# A nanobody on a PRC-barrel domain

The starting design was a 126-residue nanobody that set all three CDRs against a PRC-barrel domain-containing protein, mostly on its loops and short helices. All the complexes here were modelled, and the binding outcomes are predictions drawn from them, with nothing measured.

Target: MIQMPPSGFGREILNRPILDGAGDTLGYLSDFIFDPRSGKVVSLLVLISEELDPALLPWPVKKGLLEVPVEEVAEISNAIRLHQ

Starting nanobody: QVQLVESGGGLVQPGGSLRLSCAASGSTSGISYRGWYRQAPGKQRELVAHIFGGGSTNYADSVKGRFTISRDNAKNTVYLQMNSLKPEDTAVYYCNERTIRRSDGGRKTLDITDSWGQGTQVTVSS

Modelled complex:
Amino acid sequence: MIQMPPSGFGREILNRPILDGAGDTLGYLSDFIFDPRSGKVVSLLVLISEELDPALLPWPVKKGLLEVPVEEVAEISNAIRLHQ
Amino acid sequence: QVQLVESGGGLVQPGGSLRLSCAASGSTSGISYRGWYRQAPGKQRELVAHIFGGGSTNYADSVKGRFTISRDNAKNTVYLQMNSLKPEDTAVYYCNERTIRRSDGGRKTLDITDSWGQGTQVTVSS
Repeated sequence: MIQMPPSGFGREILNRPILDGAGDTLGYLSDFIFDPRSGKVVSLLVLISEELDPALLPWPVKKGLLEVPVEEVAEISNAIRLHQ
Repeated sequence: QVQLVESGGGLVQPGGSLRLSCAASGSTSGISYRGWYRQAPGKQRELVAHIFGGGSTNYADSVKGRFTISRDNAKNTVYLQMNSLKPEDTAVYYCNERTIRRSDGGRKTLDITDSWGQGTQVTVSS
């Protein structure tokens, strides 16, 4: 069961670092995808750090934006931390 | 290091069902996901399904609607429920856990570690 996040302006979370389960930075939140029928966020769009090869990551990549399913978010604070 | 123990394979008639289990011991860090690949004689090993730490899943088109991957976190075990089995599902099924972690230095900055089970045979034959 996903914890309900506190409310806030959507643009306030843009550019937050995205951390993997080990706490290392993968990139920065660039945008998100939502289902317009339900209004729910489906995925995060992550601008992958330049030094990383996005083709090695397990989620679809389109022109440097990694599409991470929202289910993989463990915590949102100063950073967005993914599940291990 | 993660060690994987598979079970649940066997012989089944077309239209039948099997449930595969993959229990893991050890721990991971970084991005980890577990899933199933299969390899039929004379063919390349192919992805069947993955499940990620947060519960999101990915399926090969050939199994969508028939196979369901799930996870029991308390037992650190991943299951593949295979329904409506067809002869083309015949293969050795391998459990895999892949961990992807940042490393420092070099041209590539992501390290990939794969752990594989020994495989379990699934045979669908009338």

Numbering runs sequentially along each chain, without an antibody scheme. The binder's Ile31, Tyr33, Phe52, Ile100, Leu110 and Ile112 covered a hydrophobic patch formed by the target's Leu26, Leu52, Leu56, Leu57, Pro58 and Trp59. On one side, CDR2 hydrogen-bonded to the target's Glu72. On the other, Arg102 of CDR3 reached an acidic edge at the target's Asp24 and Glu51.

Each round made swaps in the baseline, the best binder up to that point.

## The hydrophobic patch and its rim

In round 1, predicted binding for the Ile31Val and Arg102His variant was weaker than for the baseline. Valine still touched the target's Asp20 but no longer reached Leu26 or Trp59. Histidine kept a hydrogen bond to the target's Thr25 backbone, but the salt bridge to Glu51 became a hydrogen bond. Either shortened side chain could have been responsible.

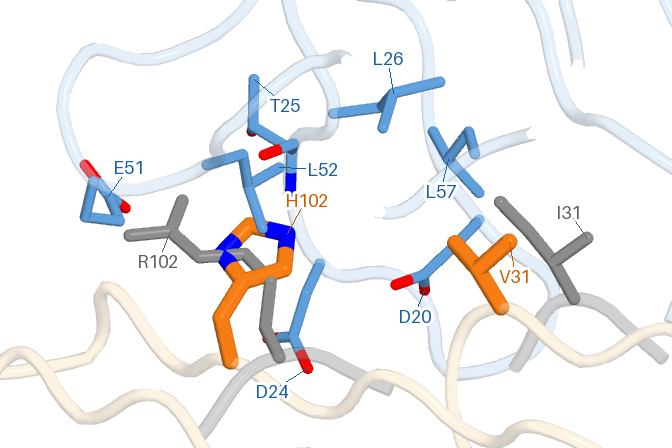
Ile31Val and Arg102His near the target's Asp20, Leu26 and Glu51, with old side chains gray, new ones orange and target residues blue. These views use one predicted model apiece and draw its polar contacts as dashes; the text follows the consensus of the predictions, so the two can differ.

Round 2 paired Tyr33Gln with Arg107Glu, which was predicted to be strongly detrimental. The variant had no reliable placement on the target. Tyr33 had rested on the target's Pro58, a favorable ring-on-ring arrangement that glutamine cannot reproduce. Arg107 had no stable partner, though reversing its charge might have mattered against so acidic a surface.

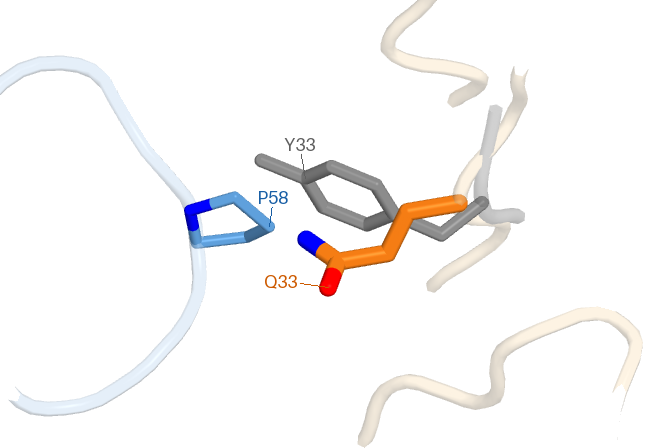
Tyr33Gln, overlaid on the baseline pose, with the target's Pro58.

With Thr28Asn and Phe52His in round 3, the binder fell far short of the baseline in the prediction. No dependable pose emerged. Thr28 had only grazed the target's Gln84, whereas Phe52 had lain against Pro58, Trp59 and Glu72, so I suspect the smaller, more polar histidine.

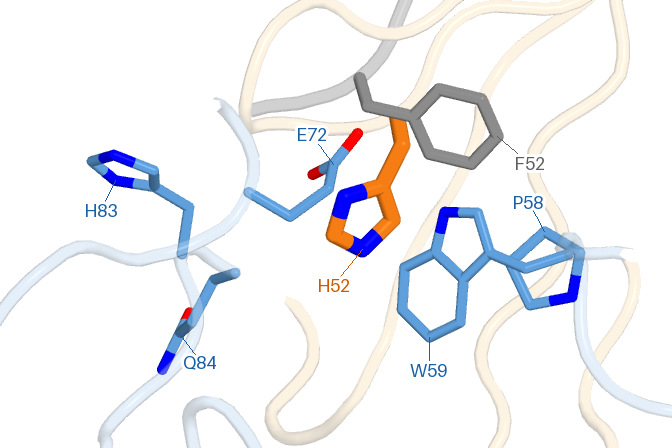
Phe52His with the target's Pro58, Trp59 and Glu72.

Round 4 tested Ile100Tyr with Leu110His, and the computed verdict was very unfavorable. Ile100 had contacted the target's Leu57 and Pro58, and Leu110 its Leu52, Leu56 and Leu57. The variant could not be placed with confidence, perhaps because rigid rings with polar groups fitted poorly among those leucines.

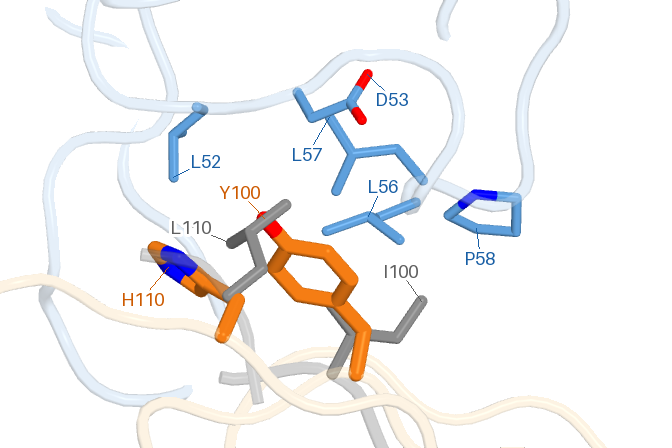
Ile100Tyr and Leu110His with the target's Leu52, Leu56, Leu57 and Pro58.

## The CDR2 turn

Taking on Gly54Asp and Ser56Phe in round 5 brought a large predicted loss of binding. Both original residues had hydrogen-bonded to the target's Glu72. The binder now sat differently, with Asp54 forming a salt bridge to the target's Arg16 and touching Asn78, and Phe56 against Asn15. Adding a carboxylate near Glu72 while removing the serine hydroxyl plausibly spoiled the original site.

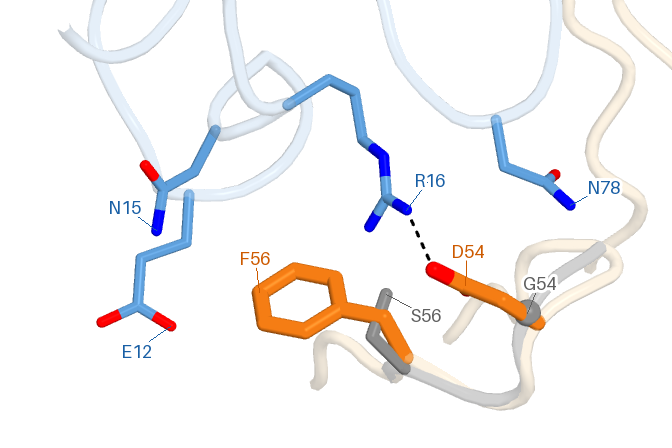
Gly54Asp and Ser56Phe with the target's Asn15, Arg16 and Asn78, the baseline binder overlaid on the variant's pose.

In round 6, modelled binding with Tyr33Gln and Gly54Ser was far below the baseline, and the pose was unresolved. Gly54 had bonded to the target's Glu72 through its backbone, possibly in a conformation that suits glycine best. However, this round shared Tyr33Gln with round 2, so losing the ring on Pro58 could explain both.

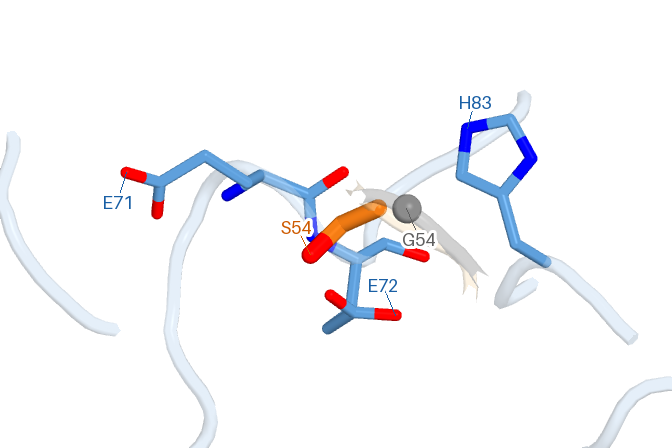
Gly54Ser, overlaid on the baseline pose, with the target's Glu71, Glu72 and His83.

## CDR1 and its neighbors

Round 7 combined Ser29Ile with Gly30Tyr, a pair predicted to be detrimental. Both new residues touched the target's Ala22, and Ile29 made a backbone hydrogen bond to it. But the backbone bond from the binder's Gly30 to the target's Gly21 disappeared, and Ile31 slipped off Leu26. The added bulk seemed to have displaced the loop.

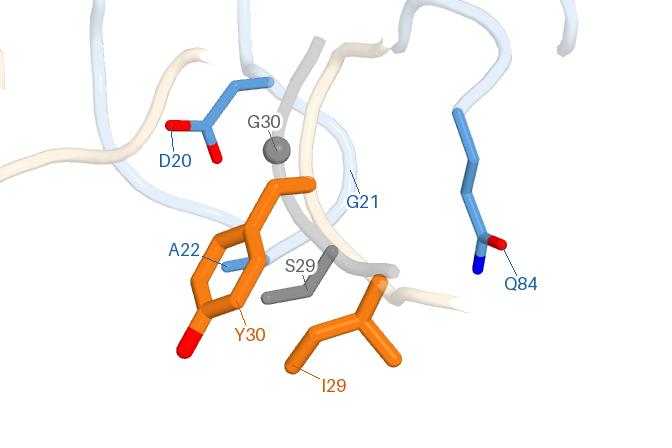
Ser29Ile and Gly30Tyr with the target's Asp20, Gly21 and Ala22.

Carrying Ile31Trp and Thr109Asn in round 8, the binder was predicted to perform like the baseline, which was retained. Tryptophan kept isoleucine's partners and also reached the target's Gly21, Leu57 and Gln84. Meanwhile, Asn109 lost threonine's hydrogen bond to the target's Glu51 backbone, Gly30 lost its bond to Gly21, and Ile100 left Leu57. Gains and losses may have cancelled.

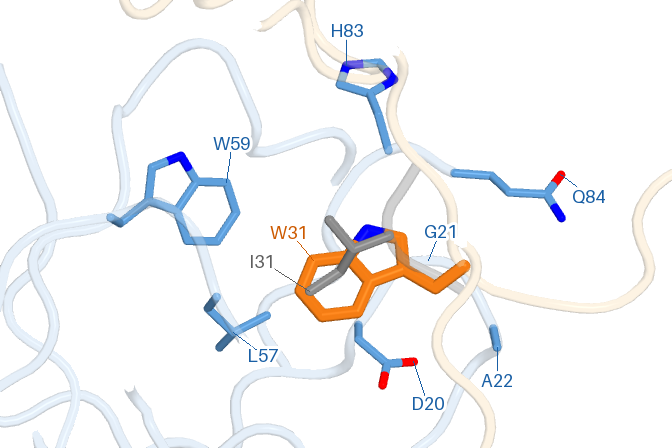
Ile31Trp with the target's Asp20, Gly21, Leu57, Trp59 and Gln84.

For Tyr33Arg with Phe52Leu in round 9, the computed call was unfavorable. Leucine kept phenylalanine's partners on the target, but arginine merely brushed Pro58. Although the binder's Ile31 picked up Pro58 and Leu82, the Gly30 bond to Gly21 and the Ile100 contact with Leu57 were lost. The pose held, unlike with histidine, suggesting that a nonpolar residue at 52 helped preserve it.

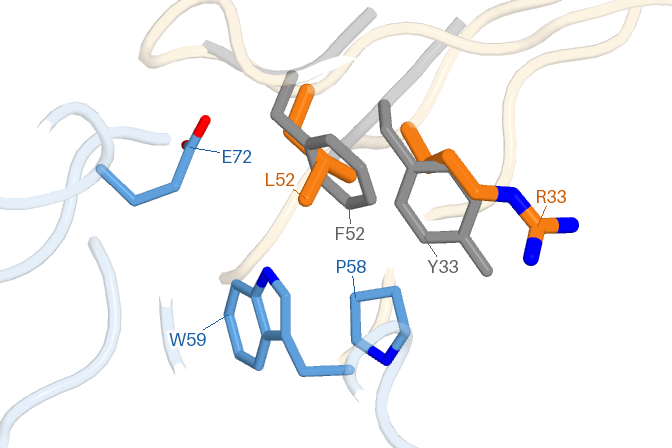
Tyr33Arg and Phe52Leu with the target's Pro58, Trp59 and Glu72.

Giving the binder Ser29Pro and Gly105Ser in round 10 improved predicted binding, and this became the baseline. Proline settled against the target's Ala22, which serine had hardly reached, and may also have stiffened CDR1. Position 105 had no lasting contact before or after, though an indirect contribution remained possible.

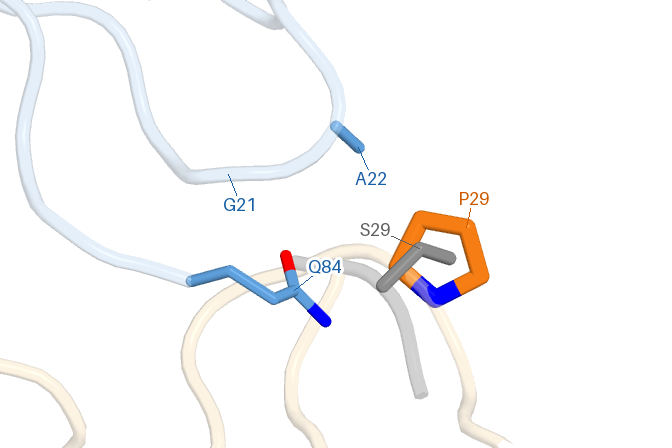
Ser29Pro with the target's Gly21, Ala22 and Gln84.

## CDR3 and the acidic edge

In round 11, predicted binding for Leu110Val with Asp111Glu was below the new baseline. Valine touched the target's Glu51 and Leu52 but gave up Leu56 and Leu57, while position 111 stayed out of steady contact. New hydrogen bonds from the binder's Arg102 and Asp104 to the target's Ser49 and Asp24, respectively, apparently could not offset thinner packing, which included Ile31 leaving Leu26.

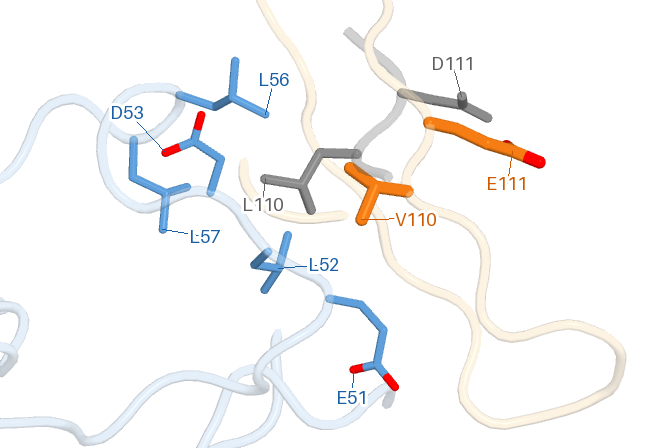
Leu110Val and Asp111Glu with the target's Glu51, Leu52, Leu56 and Leu57.

Round 12 introduced Gly106Asn and Lys108Arg, which were predicted to be beneficial and were carried forward. Arginine lay against the target's Glu51, where lysine had only skimmed it, and the binder's Arg102 gained a hydrogen bond to Ser49. Asn106 found no steady partner, so the visible gains lay along the acidic edge.

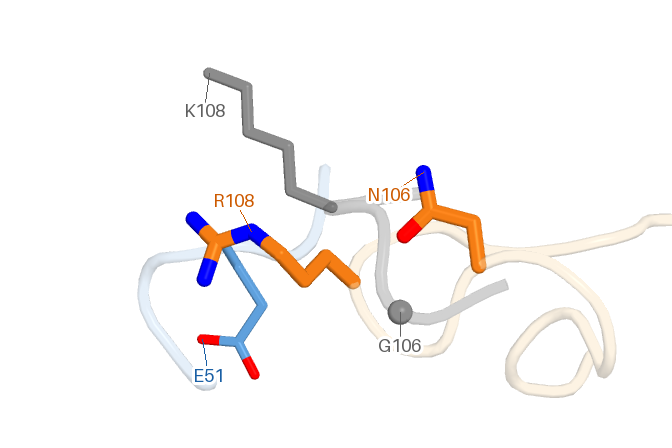
Gly106Asn and Lys108Arg with the target's Glu51.

With Phe52Asp and Arg102Lys in round 13, the modelled binder greatly underperformed the baseline. It had no trustworthy pose. Aspartate brought a negative charge to a position facing the target's Pro58, Trp59 and Glu72. Lysine kept arginine's charge but lacked the branched head suited to bonding with the target's Thr25, Ser49 and Glu51 together.

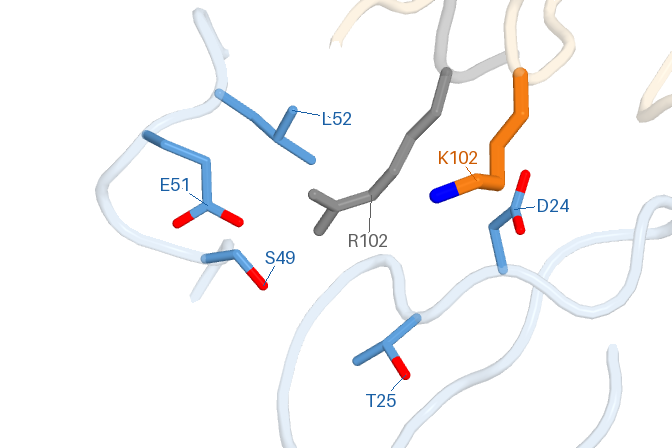
Arg102Lys, overlaid on the baseline pose, with the target's Asp24, Thr25, Ser49 and Glu51.

## CDR2 and the flanking loops

Round 14 examined Gly53Ala with Arg108Lys, and the predicted effect was neutral, leaving the baseline unchanged. Alanine rested on the target's His83 and Gln84, which glycine had only grazed, while the binder's Ser56 lost its packing on Glu72. Lysine still contacted the target's Glu51, which cautioned against crediting round 12 to arginine alone.

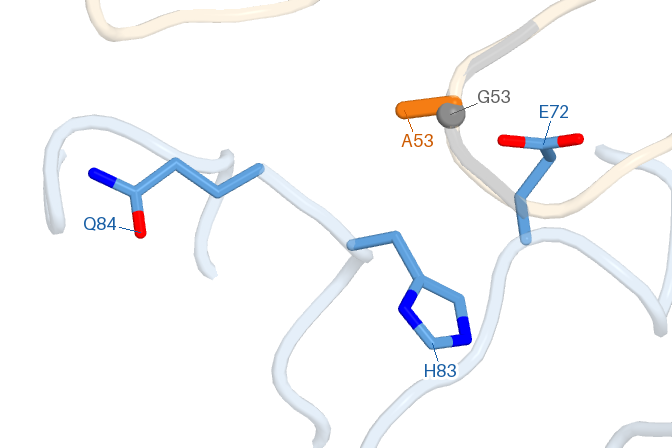
Gly53Ala with the target's Glu72, His83 and Gln84.

Adopting Ile31Phe and Phe52Lys in round 15 caused a large predicted loss of binding. No convincing pose remained. Both original residues had contacted the target's Pro58 and Trp59. Since the binder had accommodated tryptophan at 31, a charge at 52 was the likelier problem, even one complementary to the target's Glu72.

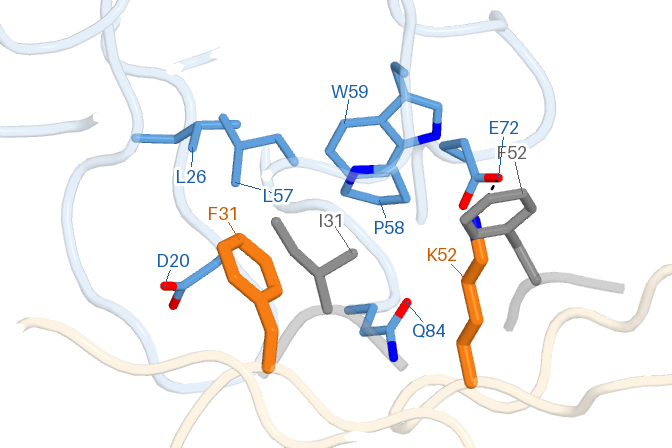
Ile31Phe and Phe52Lys with the target's Leu26, Pro58, Trp59 and Glu72.

In round 16, computed binding for Gly55Tyr with Arg107His was much weaker than the baseline's, with the placement uncertain. Gly55 had bonded to the target's Glu72 through its backbone, and Arg107 had by now formed a salt bridge with Asp24. Tyrosine may have strained the turn, while mostly uncharged histidine would replace that bridge poorly.

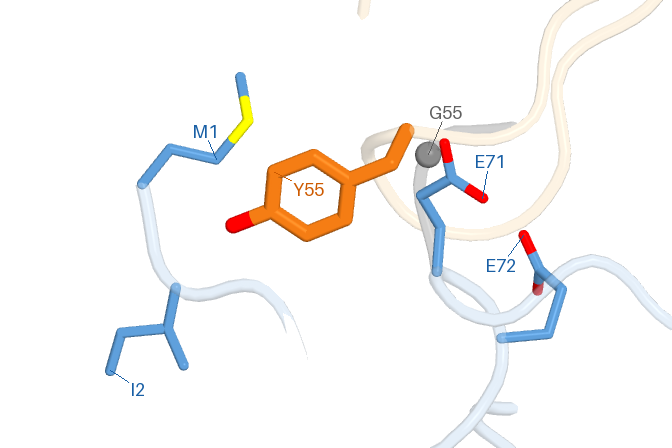
Gly55Tyr, overlaid on the baseline pose, with the target's Met1, Ile2, Glu71 and Glu72.

Round 17 paired Pro29Ser with Leu110Val, and the prediction was strongly detrimental. Serine all but let go of the target's Ala22, and valine held only Leu56, losing Leu52 and Leu57. A salt bridge from the binder's Arg101 to the target's Asp24 also went. As in round 11, valine looked too short to span the leucines.

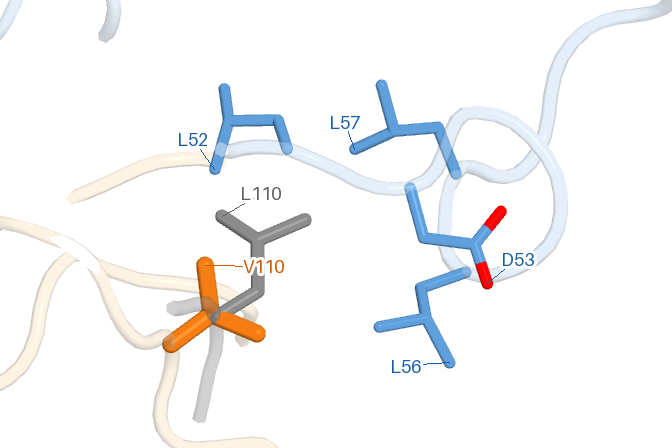
Leu110Val with the target's Leu52, Leu56 and Leu57.

With Thr28Ile and Thr113Tyr in round 18, the binder was predicted to outperform the baseline and replaced it. The binder's Ile28 backbone and Ser32 gained hydrogen bonds to the target's Gln84, although Arg101 lost Asp24 and Ile112 left Leu56. Tyr113 had no steady contact. The contacts did not explain what either new side chain contributed, but CDR1 may have shifted favorably.

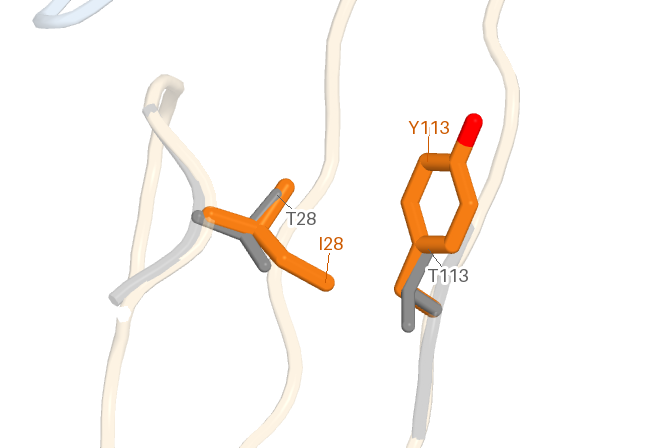
Thr28Ile and Thr113Tyr, with no target residue close enough to be drawn.

## The interface as a whole

The best design came from round 18 and carried Thr28Ile, Ser29Pro, Gly105Ser, Gly106Asn, Lys108Arg and Thr113Tyr. Its interface was confidently modelled, and its predicted binding was far better than at the start.

Final nanobody: QVQLVESGGGLVQPGGSLRLSCAASGSIPGISYRGWYRQAPGKQRELVAHIFGGGSTNYADSVKGRFTISRDNAKNTVYLQMNSLKPEDTAVYYCNERTIRRSDSNRRTLDIYDSWGQGTQVTVSS

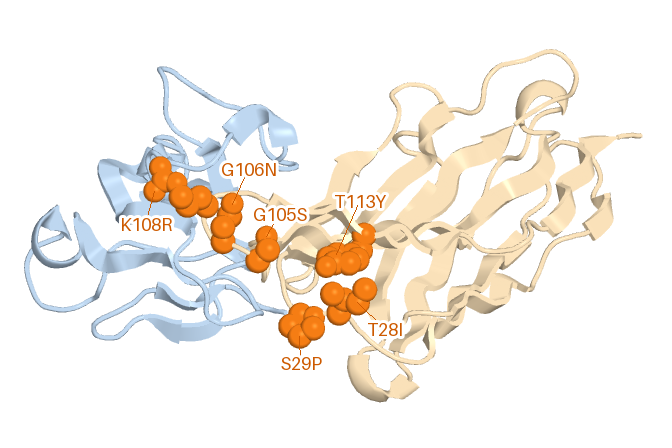
The final complex, with the target pale blue, the binder pale orange and side chains that differ from the start as orange spheres.

Because swaps came in pairs, the preferences at single positions are inferences. Over the target's hydrophobic patch, the predictions favored keeping the binder's Tyr33 and Phe52 on Pro58, Ile100 on Leu57, and the full reach of Leu110. Position 31 suited isoleucine and tolerated tryptophan.

Around that patch, they favored Gly54, Gly55 and Ser56 for hydrogen bonding to the target's Glu72, and Pro29 and Gly30 against its Ala22 and Gly21. The acidic edge suited arginine at binder positions 102 and 107, and either arginine or lysine at 108. All the predicted gains came from the periphery, with the central side chains kept. The changes to avoid were polar or charged residues at 33 and 52, shorter ones at 31, 102 and 110, and bulky ones at 30 or in the CDR2 turn.